Interviewer: An arginine on a strand of our target, the ferric uptake regulation protein from Prevotellaceae, meets both CDR2 and CDR3 of this nanobody.

The target sequence is: MAREETQRAYDVLNKFLKSDNHRKTPERYAVLDAIYSMDSLFTMDALNEALNEKRFRVSRATLYNCMNLFLKLGLVVRHHLQDAIVYEAAFSAQGYVRLICRMCGRVTELKNLELEKTIGEMKISRFRKDNFTLYLYGVCGKCQSKKIR

The starting nanobody is: QVQLQESGGGLVQAGGSLRLSCTTSDFTISGYNMSWFRQAPGEEREFVGEIRALSTSTWYADSVKGRFTISRDNAKNTFYLQMNSLKTEDTAVYYCARAKSLLSSTSAESYSPWGQGTQVTVSS

In silico complex, binder last:
Amino acid sequence: MAREETQRAYDVLNKFLKSDNHRKTPERYAVLDAIYSMDSLFTMDALNEALNEKRFRVSRATLYNCMNLFLKLGLVVRHHLQDAIVYEAAFSAQGYVRLICRMCGRVTELKNLELEKTIGEMKISRFRKDNFTLYLYGVCGKCQSKKIR
Amino acid sequence: QVQLQESGGGLVQAGGSLRLSCTTSDFTISGYNMSWFRQAPGEEREFVGEIRALSTSTWYADSVKGRFTISRDNAKNTFYLQMNSLKTEDTAVYYCARAKSLLSSTSAESYSPWGQGTQVTVSS
């Protein structure tokens, strides 16, 4: 899972750095590796802590610059989830349906093969589809048994 | 090494109240979904409740809903489990845990790290 997607991400980064004669730095690879080791959606604070746990500290400026590059390269996806900006590894983000309870804020996910097929077969002129996420807002089962105030 | 420290456990009479605390110096608690679990002897860890990252939204297992409340004090980097109307079946070791992601889960596998646990014993 993470190993295969991580190698794919390295290949993209390597091609960019070679083709534009950019400097290879260990920080860029360390941040990319940390992103692809995350378990799903994460915040910038969680990513920074993951790097600290690997004993690879980077400045906030470096982290921000890496993230912006990876967004441009399609290696990471940025989401606005409730009131926060969150991220996930792009090659690990594969057509999730995310269920958000407006009462308690619970976030769960599922995959639906029929939806994935429908989106994959959708004809969109002059656009390469990389990935999709569908956000469904509603009320979870536990909150449906509660009175709204 | 990332460590969570629970405190506040003890012996209490049924119907009583107790407040547990969980703190760390290793990360900013408000940046993560943070949960309480409990484990009675011979049983698996059972989800109790969670406070969501960067918000005050909370949710609870049905068995404690209405009796337990989770809150967070960002200045002290500490979150709490206030337990009211305690029952003998609430007797367990209580653990705090950090969620691995922003997805909601009652599965212990979705959490790391864990605290050492604090014993809560409710006598009849």

How do we judge a mutation?

Designer: Every structure and every change in binding comes from a computer prediction of the interface, and none is measured. Each step makes one mutation in the running best and is compared with it. Numbering runs sequentially along each chain, without an antibody scheme.

Interviewer: Would S104P, in CDR3, be a step backward for this binder?

Designer: Yes, predicted binding worsens sharply. S104 rests against target R106 and V107, and hydrogen-bonds to the V107 backbone through both its own backbone and its hydroxyl. With proline, no reliable binding position emerges. Proline lacks both the amide hydrogen and the hydroxyl, so it probably cannot pair with that strand.

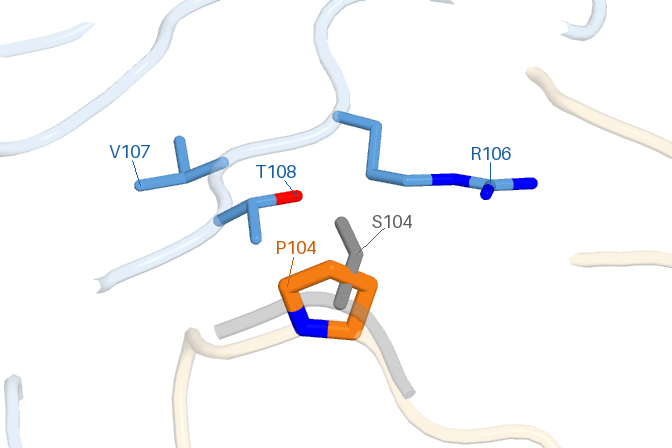
Binder S104P beside target R106, V107 and T108, with the old side chain gray, the new one orange and target residues blue. The close-ups each come from a single predicted structure, whose polar contacts are dashed; the text goes by what most predictions agree on, which may be fewer bonds.

Interviewer: Would S57G, in CDR2, hurt the binder's grip?

Designer: No, binding is predicted to hold steady. S57 has no consistent partner, and glycine only grazes target C104. Elsewhere, binder S101 gains a hydrogen bond to the target D39 backbone, while CDR3 loses packing against target T43 and V107. The starting design remains the running best.

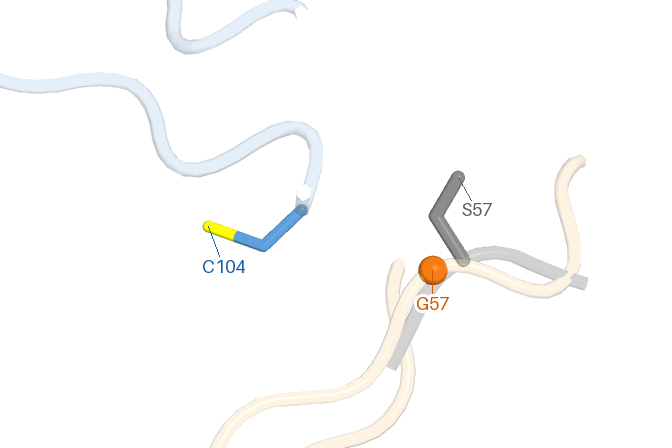
Binder S57G near target C104.

Interviewer: How does S104N change affinity?

Designer: It lowers predicted affinity greatly, and the binder can no longer be placed with confidence. Asparagine keeps the amide hydrogen, so backbone chemistry alone seems insufficient. Taken with proline, this suggests that the spot beside target R106 and V107 suits serine's small size and shape.

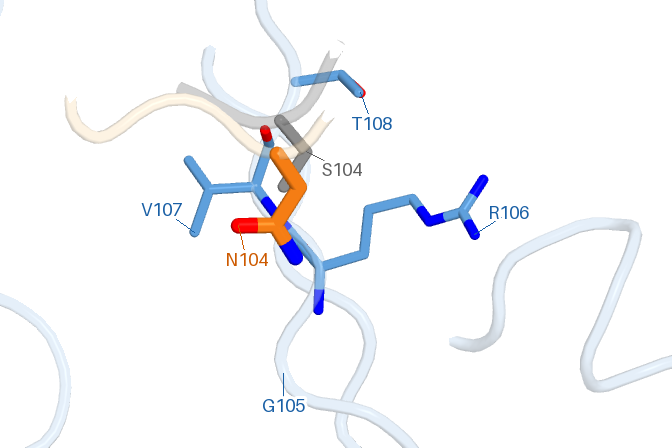
Binder S104N with target G105, R106, V107 and T108.

Interviewer: Would W59R, in CDR2, be a setback?

Designer: Yes, a large one for modelled binding. W59 lies against target C104 and R106, whereas the arginine variant finds no convincing pose. Losing the broad ring and bringing a positive charge near R106 could both contribute.

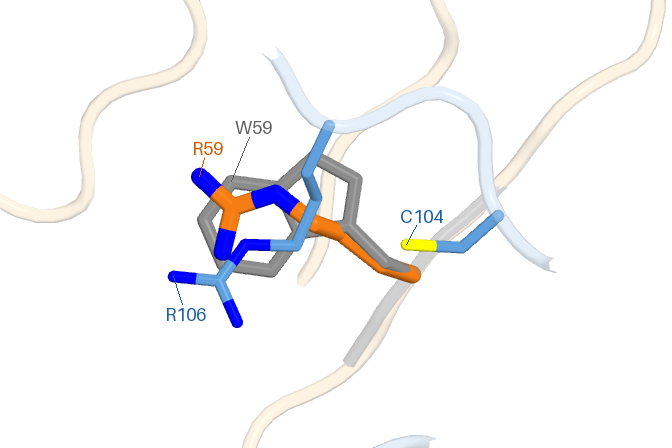
Binder W59R, overlaid on the earlier design's pose, with target C104 and R106.

Interviewer: Would R52F, also in CDR2, loosen the binder's hold?

Designer: No, it is predicted to tighten it, and this becomes the running best. R52 touches target G105 and hydrogen-bonds to its backbone. Phenylalanine instead sits against target L81 and Q82, where the leucine may favor a nonpolar neighbor. Binder L103 also reaches target T108. The gain comes despite lost contacts with target K146 and D39, and a lost backbone bond between binder L102 and target L41.

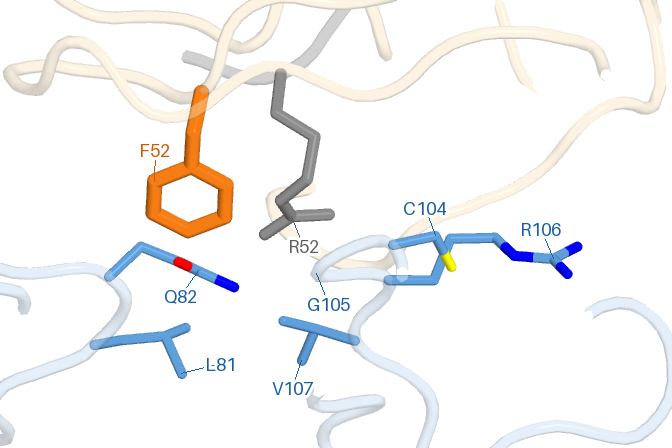
Binder R52F with target L81, Q82 and C104 through V107.

Interviewer: What does S30Y, in CDR1, do to affinity?

Designer: It lowers the computed affinity, so serine stays. S30 just brushes target D45, while tyrosine finds no lasting partner, and binder L103 slips off target T108. The ring apparently adds bulk for no return, though these small changes explain the loss only partly.

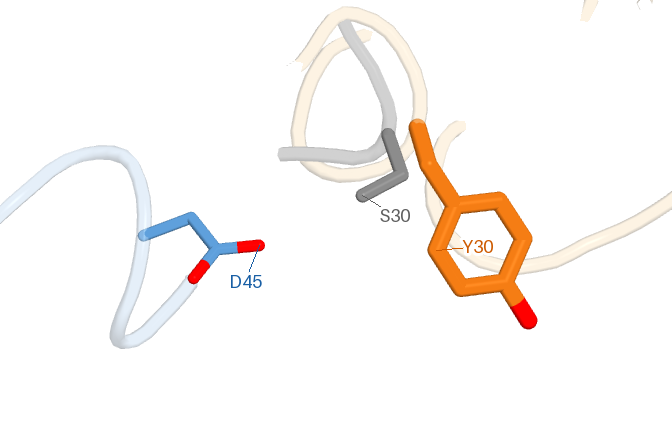
Binder S30Y near target D45.

Interviewer: With F52 in place, would S104P be a step backward?

Designer: Yes, binding is again predicted to be far worse. Serine's hydrogen bonds to target V107 give way to a complex with no dependable arrangement. The change in CDR2 does not seem to relieve the need for this strand pairing.

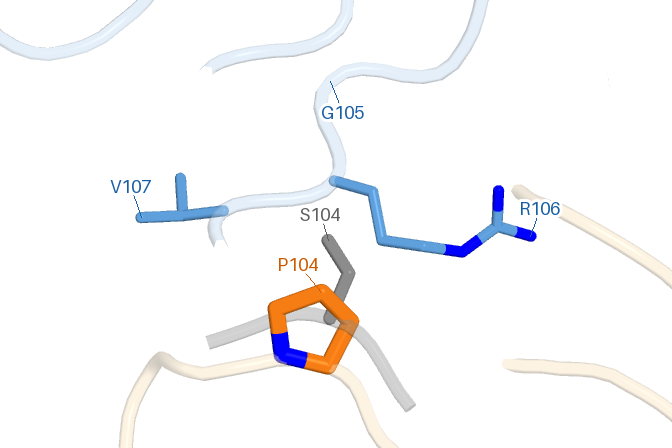
Binder S104P with target G105, R106 and V107.

Interviewer: Would F27H, in CDR1, weaken the grip?

Designer: No, it is expected to stay about the same. F27 now only skims target E49, while histidine leans on it and forms a hydrogen bond. Other binder residues add packing against target E53, E49 and D39. Extra contacts do not guarantee a better design, and the running best keeps F27.

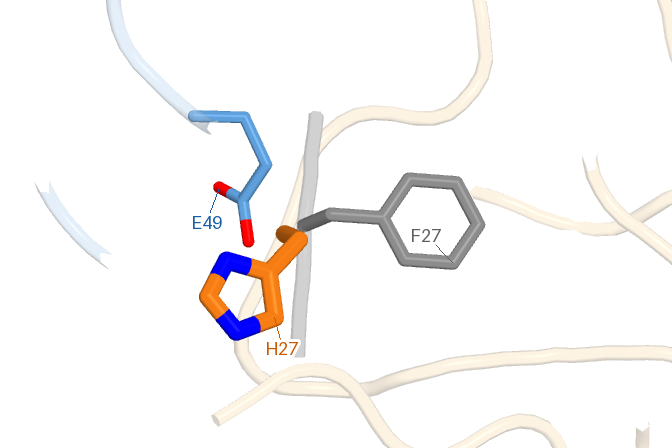
Binder F27H beside target E49.

Interviewer: How does G31N, in the same loop, change affinity?

Designer: It raises predicted affinity substantially and joins R52F in the running best. The glycine backbone hydrogen-bonds to target T43, whereas asparagine bonds to E49 on a target helix. Binder T28 also gains backbone and side-chain bonds to E49, and binder V2 meets target E53. Surrounding the E49 carboxylate with donors plausibly explains the gain. Meanwhile, binder S104 loses its hydroxyl bond to target V107 but keeps the backbone pairing, so that particular hydroxyl bond looks dispensable.

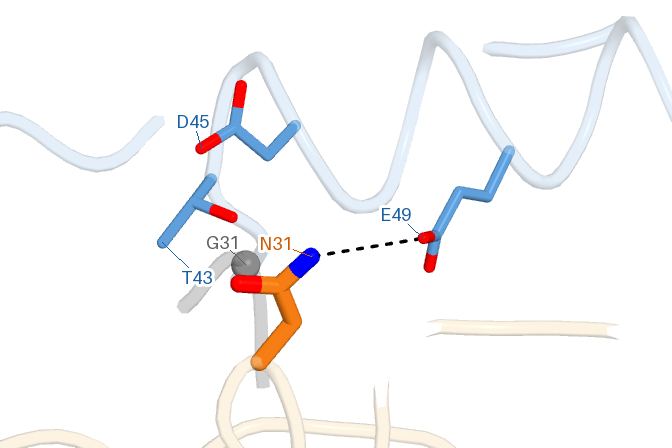
Binder G31N with target T43, D45 and E49.

Interviewer: Would L103S, in CDR3, set the binder back?

Designer: Yes, modelled binding falls steeply. Leucine spans target S40, V107, T108 and E109, bridging a loop and a strand. Serine reaches only E109, and its new hydrogen bond there apparently cannot replace that broad packing.

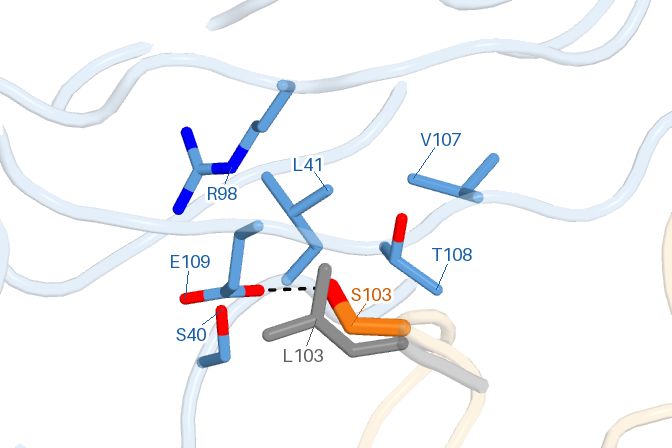
Binder L103S among target S40, L41, R98, V107, T108 and E109.

Interviewer: Would L103Y hurt the grip?

Designer: Yes, it is predicted to weaken it severely, leaving no trustworthy pose. Tyrosine may be too long or rigid for the space leucine fills between target S40 and the strand. With both a smaller and a larger residue faring badly, fit seems to matter, and L103 stays.

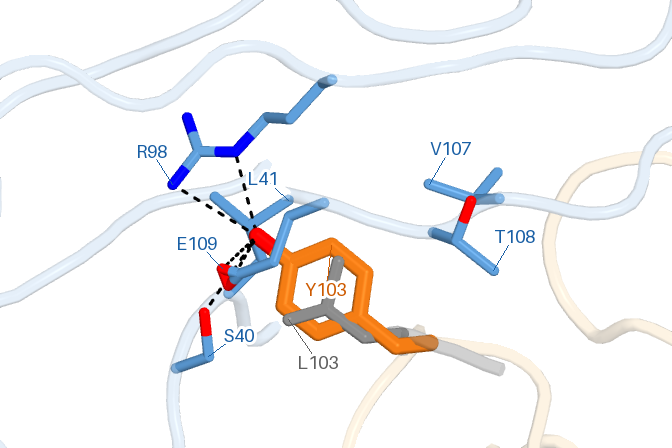
Binder L103Y among target S40, L41, R98, V107, T108 and E109.

Interviewer: How does S57G affect affinity now, alongside F52 and N31?

Designer: This time it raises predicted affinity and is carried forward. Here S57 touches target C104 and hydrogen-bonds to its backbone, while glycine hardly reaches it. In exchange, binder S55 settles against target G105, and the backbone of framework Y60 bonds to target K142. Glycine may let CDR2 sit differently. Since the same mutation is neutral in the starting design, its value appears to depend on the rest of the binder.

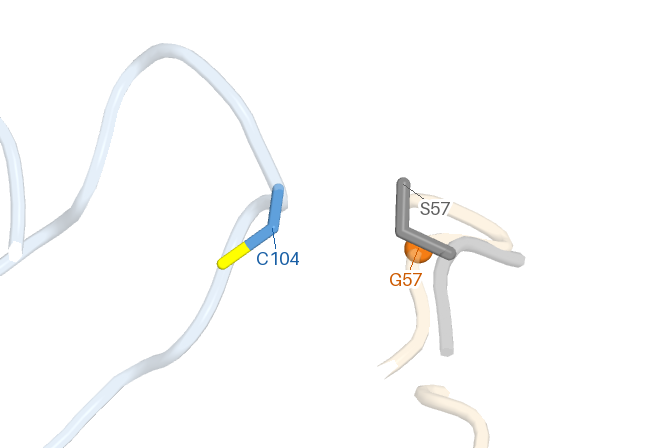
Binder S57G beside target C104.

Interviewer: Would L102V, in CDR3, be a step backward?

Designer: Yes, computed binding worsens. Both residues pair with the backbone of target L41 and rest against it, but only leucine reaches target F42 and V86. Valine is probably too short for that hydrophobic patch. Binder S55 and S101 also lose their packing against target G105 and D39, respectively.

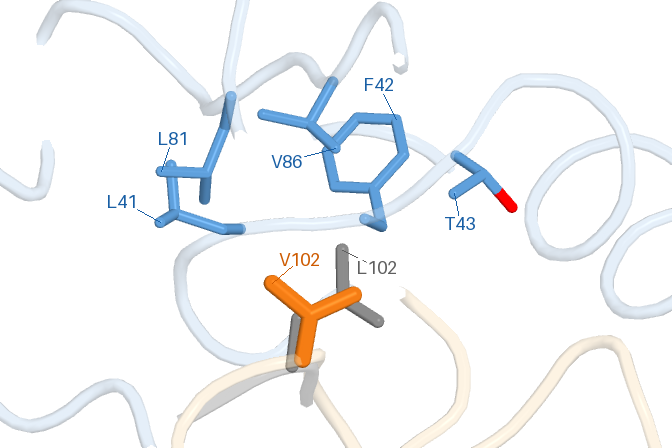
Binder L102V with target L41, F42, T43, L81 and V86.

Interviewer: Would K100R, in the same loop, loosen the hold?

Designer: No, predicted binding barely moves. Either side chain lies against target D39, and both are long and positive, which may make them interchangeable here. The running best keeps lysine.

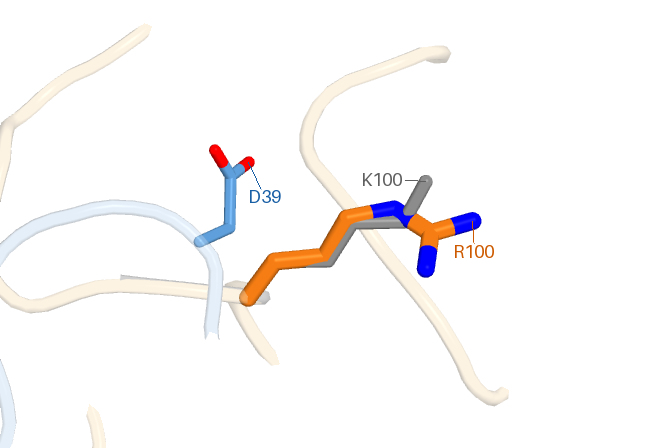
Binder K100R beside target D39.

Interviewer: How does Y32Q, in CDR1, change affinity?

Designer: It is predicted to lower it, so tyrosine stays. Y32 hydrogen-bonds to target E49 and presses against both A46 and E49. Glutamine preserves only the hydrogen bond, suggesting that the ring's coverage of the helix matters in its own right.

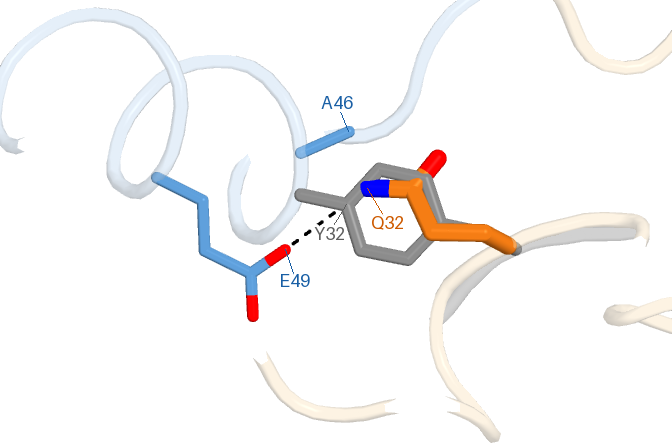
Binder Y32Q with target A46 and E49.

Interviewer: Which design comes out best overall?

Designer: The one carrying G31N, R52F and S57G. It is predicted to bind far better than the start, with a confidently modelled interface. Some contacts shift along the way: binder F52 now lies against target C104, G105 and R106, and binder N31 is no longer among the steady contacts, although T28 still holds target E49.

Its sequence is: QVQLQESGGGLVQAGGSLRLSCTTSDFTISNYNMSWFRQAPGEEREFVGEIFALSTGTWYADSVKGRFTISRDNAKNTFYLQMNSLKTEDTAVYYCARAKSLLSSTSAESYSPWGQGTQVTVSS

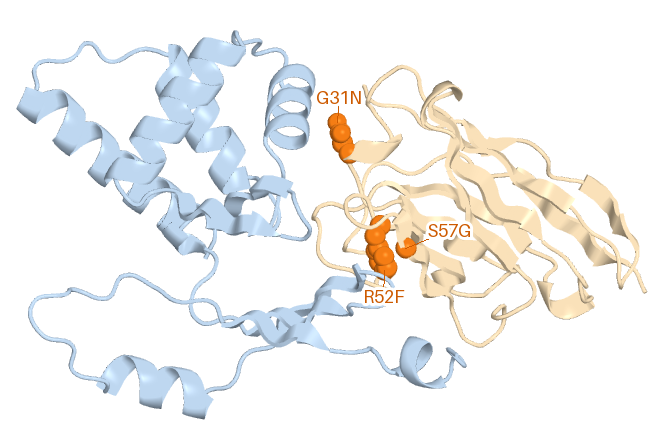
The whole final complex, with the target pale blue, the binder pale orange and the side chains that differ from the start as orange spheres.

Interviewer: So what does this target want from a binder?

Designer: The predictions favor a CDR3 that pairs its backbone with target L41 and V107. That loop does best with leucine at 102 to reach the hydrophobic patch, leucine at 103 to bridge loop and strand, and a small serine at 104, while position 100 accepts lysine or arginine.

In CDR1, they favor asparagine at 31, hydrogen-bond donors around target E49, and the Y32 ring against the helix. In CDR2, they favor aromatics at 52 and 59, with glycine at 57 once F52 and N31 are present. Salt bridges from binder D62 to target K142 and from binder R98 to target E53 appear in both the starting and final designs, though no step tests them.

The changes to avoid, by these predictions, are proline or asparagine at binder position 104, serine or tyrosine at 103, and arginine at 59, followed by the less costly valine at 102, glutamine at 32 and tyrosine at 30.